The target is a bacterial HEPN domain-containing protein, and the binder is an antibody Fv.

Target sequence: MSEELEIAKLWFQKAKNDLLNADNNLNAEKVPYDTVCFHCQQAAEKLLKAYLVGNKKPYPISHDLFLILEKILSLNNTAEKLRDALAILMPYAVEIRYPDDFFTPTEQDAKEARKAVNEILKWLENSMPEIFRAL

Starting design: VH: QVQLQESGPGLVKPSQTLSLTCSFSGFSASDIFFGVGWIRQPSGKGLEWLAHIDAGNIEDYNPSLKSRLTISKDTSKNQVSLKITSVTAADTAVYFCAHELVFTSAFDYWGQGTLVTVSS VL: DIQMTQSTSSLSASVGDRVTITCRASQSVSNYLNWYQQKPGKAVKLLIYYASKLESGVPSRFSGSGSGTDYTLTISSLQQEDFATYFCQQNYNNPLTFGQGTKLEIK

In silico complex, binder last:
Amino acid sequence: MSEELEIAKLWFQKAKNDLLNADNNLNAEKVPYDTVCFHCQQAAEKLLKAYLVGNKKPYPISHDLFLILEKILSLNNTAEKLRDALAILMPYAVEIRYPDDFFTPTEQDAKEARKAVNEILKWLENSMPEIFRAL
Amino acid sequence: QVQLQESGPGLVKPSQTLSLTCSFSGFSASDIFFGVGWIRQPSGKGLEWLAHIDAGNIEDYNPSLKSRLTISKDTSKNQVSLKITSVTAADTAVYFCAHELVFTSAFDYWGQGTLVTVSS
Amino acid sequence: DIQMTQSTSSLSASVGDRVTITCRASQSVSNYLNWYQQKPGKAVKLLIYYASKLESGVPSRFSGSGSGTDYTLTISSLQQEDFATYFCQQNYNNPLTFGQGTKLEIK
């Protein structure tokens, strides 16, 4: 296993931790939907960075998912399918701070964010299946 | 080894609710990449995707059937259930549950299928 | 909804033949295309995913190709156990949809 794939798998593990947090919160009696959305965005960012690292490419120091997508598109144009999913997740990069009053995620928003991560996982499994194998 | 097995009533009368259960082993309903889908095959017809459920309890349904379908999971029992309300003869089919390859909805392991007949 | 069409419903072939089964999508599915094998009394098997990737444990005589709307499954040298029905399936968008199947028979 290449050094880059080992590092990519570490990023992938961090993304899995974000997904675990999102899913545990979605199954709670009282669900903090803003926290779910935040972890979905964090998972997406780490999954895309794992792809770049696994392909021996630098990733931008940014939470801007579209900047990361543009780097991926230079390697693999099938990532264009992800644009809509990343657009859903973009607003949640700032939920480290409390969001403004007019943007409080609902249950439907959290489910939509979680589905968006599934689209990224689907693409990643098709594009870099080796990252899903156990270390 | 991944295995799935469907169980159902065999025969259901029109207008009743069809309840199906998928029991599985070799993977867990608590896995963060958990995904199980239901697919049916009416006699002499092709395969029709019905629904899927994942680790976060995110449910997706075939829109043509969505108002009649309910999917759920029981993590402690490693089971996924499907209910179809108000059944008609058009719901007569072999029903399969299948494991999804990492949320991709490629179905890498299938059950053997269970026949359900809707008849008066 | 994305409709998947397998224009040939039945195909006759002999052991050792090279067989090609085709599948057309009503819009581009960007290689989000899977192939399955179904035999009576047996669980359905995944053969090919993402248009061309061979599932673990599937013999190398199976291959997939294509892009956009047009995809093919090829069996390079048909074996006795390959007589079955083959389905394509798109996983680009929900609802997931299958082709109607191509039955491969001995002749």
């Amino acid at each position: 296993m290449s050094e880059e794939l080992e590092i990519a798998k570490l990023w992938f593990q961090k993304a899995k931790n974000d997904l675990l947090n999102a899913d545990n919160n979605l199954n709670a009696e009282k669900v903090p939907y803003d926290t779910v959305c935040f972890h979905c965005q964090q998972a997406a960012e780490k999954l895309l960075k794992a792809y770049l690292v696994g392909n021996k490419k630098p990733y931008p120091i940014s939470h801007d998912l579209f900047l990361i997508l543009e780097k991926i598109l230079s390697l693999n144009n099938t990532a264009e399918k992800l644009r809509d999913a990343l657009a859903i997740l973009m607003p949640y990069a700032v939920e480290i701070r409390y969001p403004d009053d007019f943007f409080t995620p609902t249950e439907q928003d959290a489910k939509e964010a979680r589905k968006a991560v599934n689209e990224i996982l689907k693409w990643l499994e098709n594009s870099m299946p080796e990252i899903f194998r156990a270390l | 080894q991944v295995q799935l097995q469907e169980s159902g009533p065999g025969l259901v009368k029109p207008s009743q609710t069809l309840s199906l259960t998928c029991s599985f082993s070799g993977f867990s309903a608590s896995d963060i990449f958990f995904g199980v889908g239901w697919i049916r095959q009416p006699s002499g017809k092709g395969l029709e995707w019905l629904a899927h459920i994942d680790a976060g309890n995110i449910e997706d349904y075939n829109p043509s059937l969505k108002s009649r379908l309910t999917i759920s999971k029981d993590t402690s029992k490693n089971q996924v259930s499907l209910k179809i309300t108000s059944v008609t003869a058009a719901d007569t089919a072999v029903y399969f549950c299948a494991h999804e390859l990492v949320f991709t909805s490629a179905f890498d392991y299938w059950g053997q299928g269970t026949l359900v007949t809707v008849s008066s | 909804d994305i409709q998947m069409t397998q224009s040939t419903s039945s195909l006759s072939a002999s052991v050792g033949d090279r067989v090609t089964i085709t599948c057309r999508a009503s819009q581009s599915v960007s290689n989000y295309l899977n192939w399955y094998q179904q035999k009576p009394g047996k669980a359905v098997k995944l053969l090919i995913y993402y248009a061309s990737k061979l599932e673990s444990g599937v013999p190398s005589r199976f291959s997939g190709s294509g892009s956009g709307t047009d995809y093919t499954l090829t069996i390079s040298s048909l074996q006795q156990e390959d007589f079955a029905t083959y389905f394509c399936q798109q996983n680009y968008n929900n609802p997931l949809t299958f082709g109607q199947g191509t039955k491969l028979e001995i002749k």

The site is a helical surface, formed mainly by target residues from Phe12 to Asn27 and from Lys111 to Phe132, along with Lys81. Numbering is sequential along each chain, with no antibody scheme applied. Binder residues are marked heavy or light, and all others belong to the target. Every structure and effect described here comes from computation, with nothing measured by experiment.

## Candidate 1

Problem: Light Tyr32 in CDR-L1 rests against Lys81 and Lys122. What does the larger ring of light Y32W do?

Solution: The mutation is predicted to be harmful relative to the start. No reliable binding arrangement emerges, so crowding by the indole is only a guess.

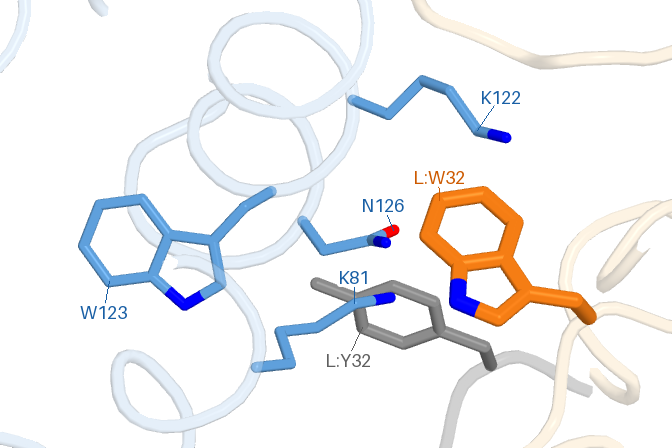
Light Y32W is shown near Lys81 and Lys122, with the old side chain gray, the new one orange and target residues blue. The close-ups each come from a single predicted structure, whose polar contacts are dashed; the text goes by what most predictions agree on, which may be fewer bonds.

## Candidate 2

Problem: Heavy Ala55 grazes Asp23 and Asn27. In CDR-H3, heavy Phe103 contacts Asn118 and Leu121, while heavy Thr104 meets Lys122 and Glu125. How does heavy A55Y + F103T + T104F fare?

Solution: Together they are predicted to be harmful. The complex is too uncertain to interpret, and this candidate alone cannot assign blame.

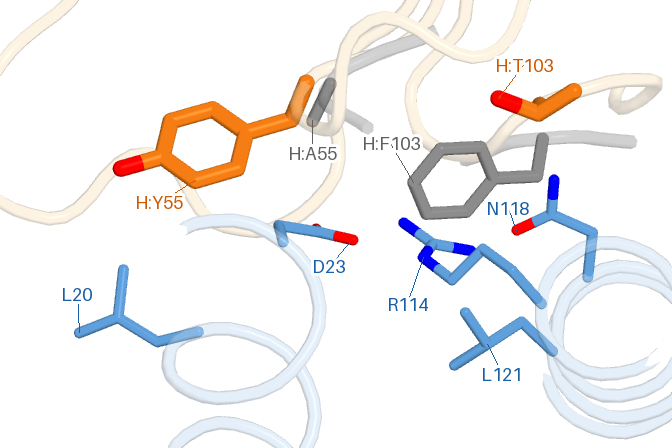
Heavy A55Y + F103T appears with Asp23, Asn118 and Leu121.

## Candidate 3

Problem: What if heavy F103T comes alone, removing the ring that lies against Asn118 and Leu121?

Solution: It is predicted to be helpful and gives a new running best. Heavy Thr103 contacts Glu125 and Phe132, while heavy Phe33 loses touch with Phe12. The smaller residue may let CDR-H3 settle more comfortably against the helices. Candidate 2's trouble therefore seems to involve one or both of its other mutations.

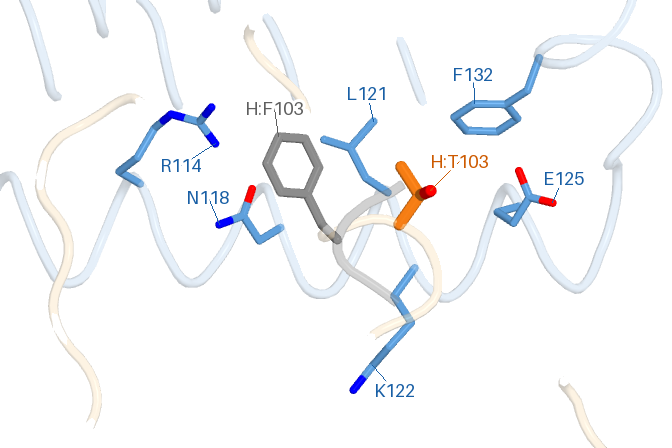
Heavy F103T is drawn among Asn118, Leu121, Glu125 and Phe132.

## Candidate 4

Problem: Heavy Gly35 has no consistent target partner, heavy Thr103 meets Glu125 and Phe132, and the backbone of light Asn91 hydrogen-bonds to Lys122. What follows from heavy G35S + heavy T103L + light N91D?

Solution: This set is predicted to be very harmful and yields no trustworthy pose. Losing the favorable threonine may contribute, but its effect is not isolated.

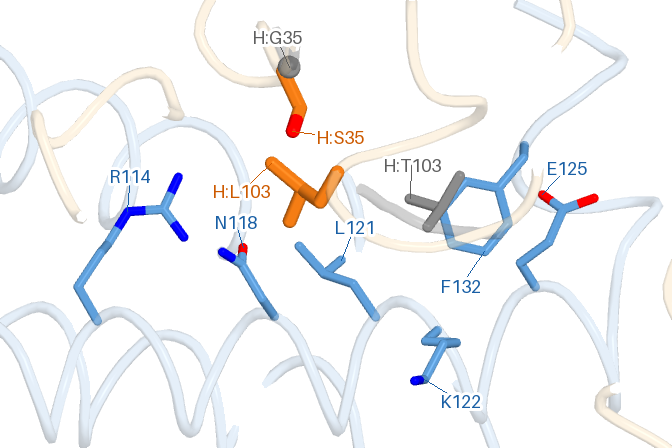
Heavy G35S + T103L is overlaid on the earlier design's pose, with Leu121, Glu125 and Phe132.

## Candidate 5

Problem: Heavy Ile58 in CDR-H2 lies against Lys111, Arg114 and Lys115. How does this basic patch receive heavy I58E?

Solution: Despite the complementary charge, glutamate is predicted to be very harmful, and the antibody cannot be placed with confidence. Lysine and arginine have long hydrocarbon stems, which may need a nonpolar partner here.

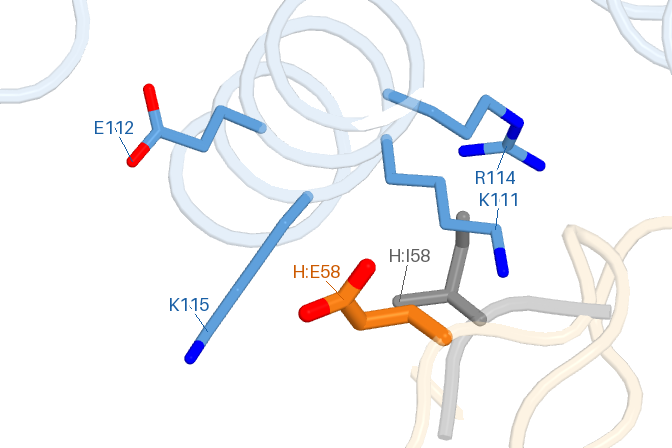
Heavy I58E is shown beside Lys111, Glu112, Arg114 and Lys115.

## Candidate 6

Problem: And what of heavy I58L, which offers the same basic patch an isomer of isoleucine?

Solution: This too is predicted to be harmful, though less so. Heavy Leu58 keeps Lys111 and Arg114 but misses Lys115, and the backbone hydrogen bond from heavy Ala55 to Asn27 disappears. Shape apparently matters as well as nonpolar character.

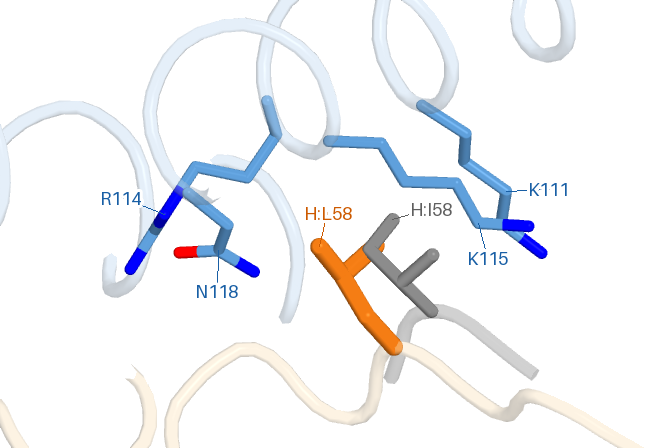
Heavy I58L appears with Lys111, Arg114 and Lys115.

## Candidate 7

Problem: Heavy Phe33 in CDR-H1 sits among Lys16, Leu121 and Phe132. What happens with heavy F33W?

Solution: The bigger ring is predicted to be harmful. It reaches Phe12 and Leu19 but gives up Phe132, and neighboring heavy Ile32 loses its Lys16 contact and its backbone hydrogen bond to Arg114. Heavy Val102 trades Asn118 for Glu125 and Phe132, and heavy Ser105 gains a hydrogen bond to Glu125. The rearrangement probably costs more than the new contacts repay.

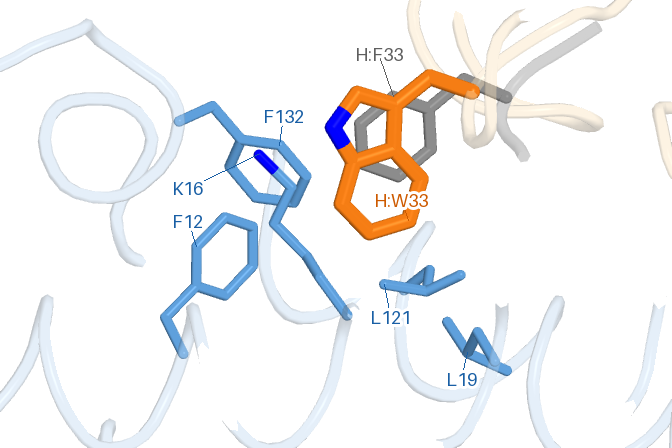
Heavy F33W is drawn with Phe12, Lys16, Leu19, Leu121 and Phe132.

## Candidate 8

Problem: Heavy Asn57 hydrogen-bonds to Asn27. What comes of exchanging its amide for a hydroxyl in heavy N57T?

Solution: The exchange is predicted to be very harmful and leaves no dependable model of the complex. Threonine may be too short for the bond, or its branching may disturb the loop.

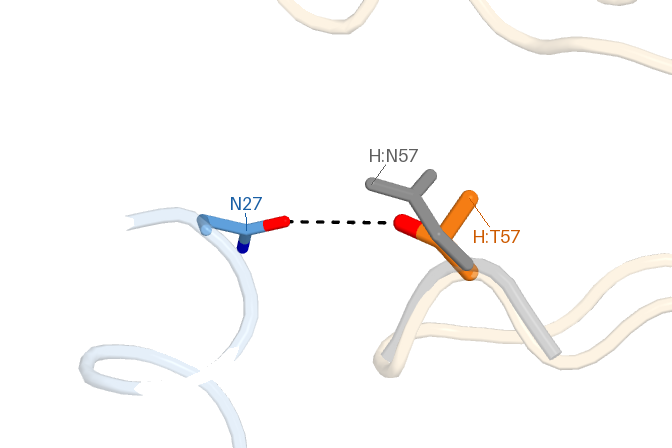
Heavy N57T is shown next to Asn27.

## Candidate 9

Problem: Light Tyr50 in CDR-L2 leans on Asn126. What does a positive charge do here, in light Y50R?

Solution: It is predicted to be harmless but essentially neutral, so the running best keeps tyrosine. Light Arg50 forms a salt bridge with Glu125, hydrogen-bonds to that residue's backbone, and contacts Asn126 and Pro129. Meanwhile light Lys53 loses its hydrogen bond to the Asn126 backbone, so gains and losses may cancel.

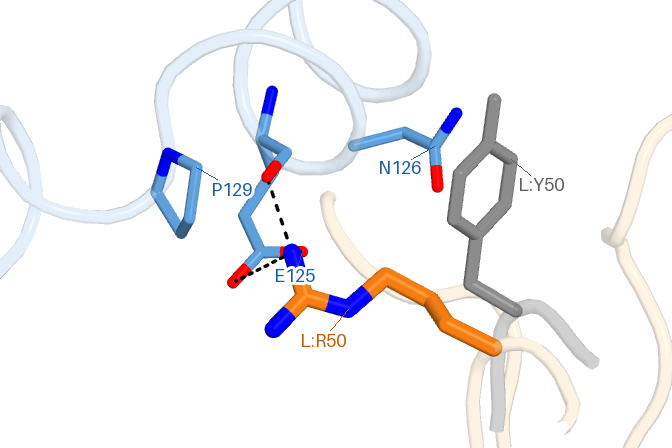
Light Y50R appears with Glu125, Asn126 and Pro129.

## Candidate 10

Problem: Heavy Asp54 in CDR-H2 hydrogen-bonds to Asn118. How does heavy D54Y compare?

Solution: Tyrosine is predicted to be very helpful and joins heavy F103T in the running best. Yet it only brushes Asn118, and the backbone bond from heavy Ala55 to Asn27 is lost. The contacts do not explain the gain. One possibility is that partly burying aspartate's charge is costly.

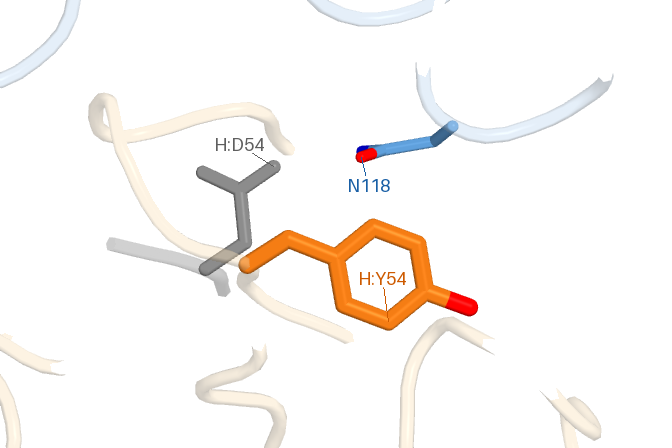
Heavy D54Y is drawn beside Asn118.

## Candidate 11

Problem: Heavy Tyr54 brushes Asn118, heavy Val102 presses against it, and light Asn91 bonds through its backbone to Lys122. What is the effect of heavy Y54N + heavy V102T + light N91D?

Solution: The combination is predicted to be very harmful, with no credible pose to inspect. Added polarity around Asn118 could be responsible. So could light N91D, which candidate 4 shares.

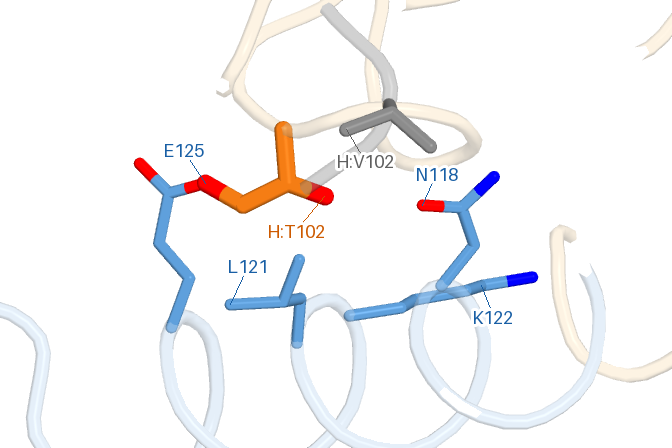
Heavy V102T is shown with Asn118, Leu121, Lys122 and Glu125.

## Candidate 12

Problem: Heavy Asp60 forms a salt bridge with Lys115, heavy Tyr54 skims Asn118, and heavy Thr103 now contacts Leu121, Glu125 and Phe132. Where does heavy Y54R + D60N + T103L lead?

Solution: These mutations are predicted to be very harmful, and the binding geometry is unresolved. Removing an acid and adding arginine near a basic helix plausibly works against the design, although the leucine may also contribute.

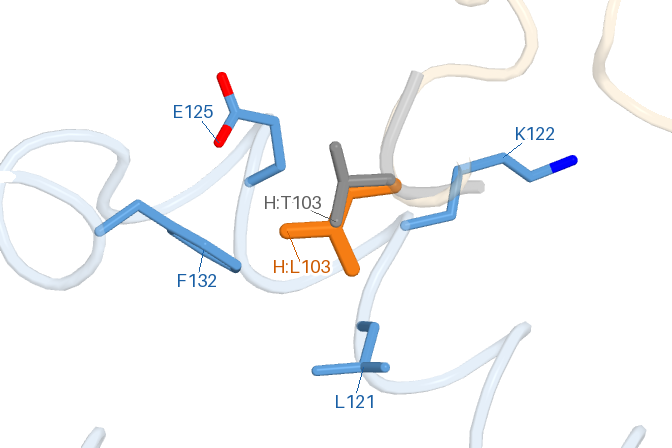
Heavy T103L is overlaid on the earlier design's pose near Leu121, Glu125 and Phe132.

## Candidate 13

Problem: Heavy Thr104 touches Glu125, heavy Thr103 meets Leu121, Glu125 and Phe132, and heavy Tyr54 just reaches Asn118. What about heavy Y54D + T103L + T104F?

Solution: The change is predicted to be very harmful. Heavy Asp54 regains its Asn118 hydrogen bond, heavy Leu103 keeps only Leu121, and heavy Phe104 lies against Asn118 and Lys122. Heavy Phe33 recovers Phe12. As in candidate 7, heavy Val102 shifts from Asn118 to Glu125 and Phe132, and heavy Ile32 loses its bond to Arg114. Reversing candidate 10 likely explains part of the loss, and repacking CDR-H3 may add to it.

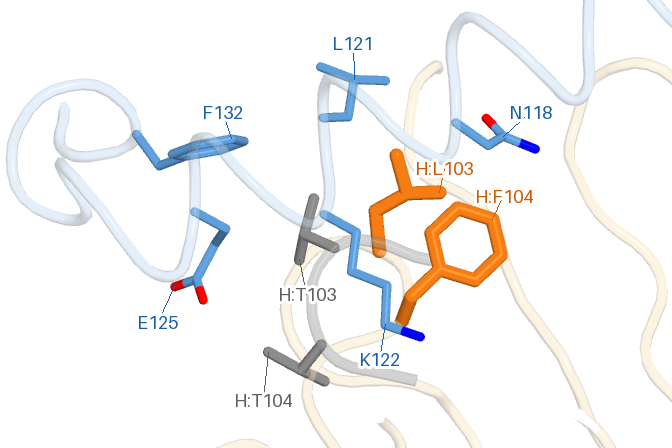
Heavy T103L + T104F appears among Asn118, Leu121, Lys122 and Glu125.

## Candidate 14

Problem: Light Tyr50 rests on Asn126, light Lys53 now only grazes Glu125, Asn126 and Pro129, and light Asn91 has its backbone bond to Lys122. How does light Y50S + K53R + N91Y perform?

Solution: The trio is predicted to be helpful and is carried forward. Light Arg53 settles against Pro129, while light Ser50 and light Tyr91 make only faint contact with Asn126 and Lys122, respectively. The backbone of light Ser30 gains a hydrogen bond to Asn126, though heavy Phe33 loses Phe132 and light Tyr32 loses Lys122. The light chain may sit better overall, but no single mutation can take the credit.

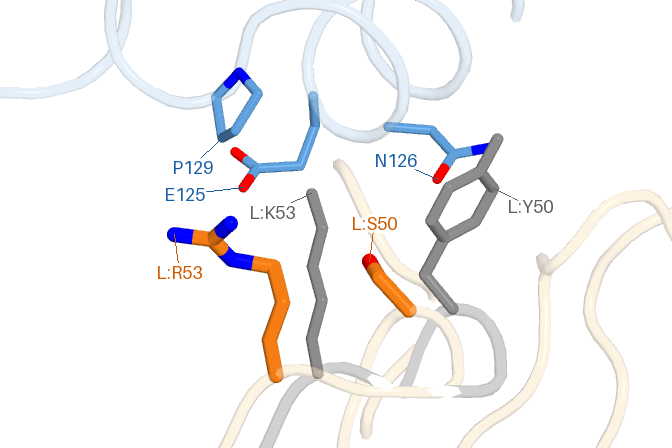
Light Y50S + K53R is drawn with Glu125, Asn126 and Pro129.

## What the predictions favor

Candidate 14 is the overall best. It carries heavy D54Y + F103T and light Y50S + K53R + N91Y, which together are predicted to be very helpful relative to the start, and its interface is modelled with confidence.

Final design: VH: QVQLQESGPGLVKPSQTLSLTCSFSGFSASDIFFGVGWIRQPSGKGLEWLAHIYAGNIEDYNPSLKSRLTISKDTSKNQVSLKITSVTAADTAVYFCAHELVTTSAFDYWGQGTLVTVSS VL: DIQMTQSTSSLSASVGDRVTITCRASQSVSNYLNWYQQKPGKAVKLLIYSASRLESGVPSRFSGSGSGTDYTLTISSLQQEDFATYFCQQYYNNPLTFGQGTKLEIK

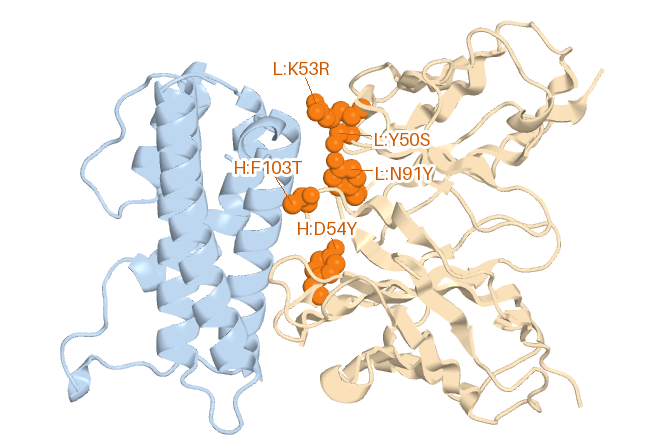
The whole final complex is shown with the target pale blue, the binder pale orange and side chains that differ from the start as orange spheres.

At the basic patch of Lys111, Arg114 and Lys115, the predictions favor branched, nonpolar heavy Ile58, accompanied by the salt bridge of heavy Asp60, which is never varied alone. Nearby they favor the amide of heavy Asn57, and tyrosine over aspartate at heavy 54. Nonpolar heavy Ile32 and heavy Phe33 cover the region of Lys16, Leu20 and Leu121. In CDR-H3, compact heavy Val102, heavy Thr103 and heavy Thr104 meet Asn118, Glu125 and Phe132, with the clearest evidence for threonine at heavy 103. Light Tyr32 and light Tyr92 supply rings against Lys81, while light Ser50, light Arg53 and light Tyr91 are favored as a group.

The predictions argue against tryptophan at heavy 33 or light 32, glutamate or leucine at heavy 58, and threonine at heavy 57. Leucine at heavy 103, phenylalanine at heavy 104 and aspartate at light 91 are suspect, but appear only alongside other mutations. On this surface, the predictions seem to reward side chains that fit their loop more than an extra hydrogen bond or an opposite charge.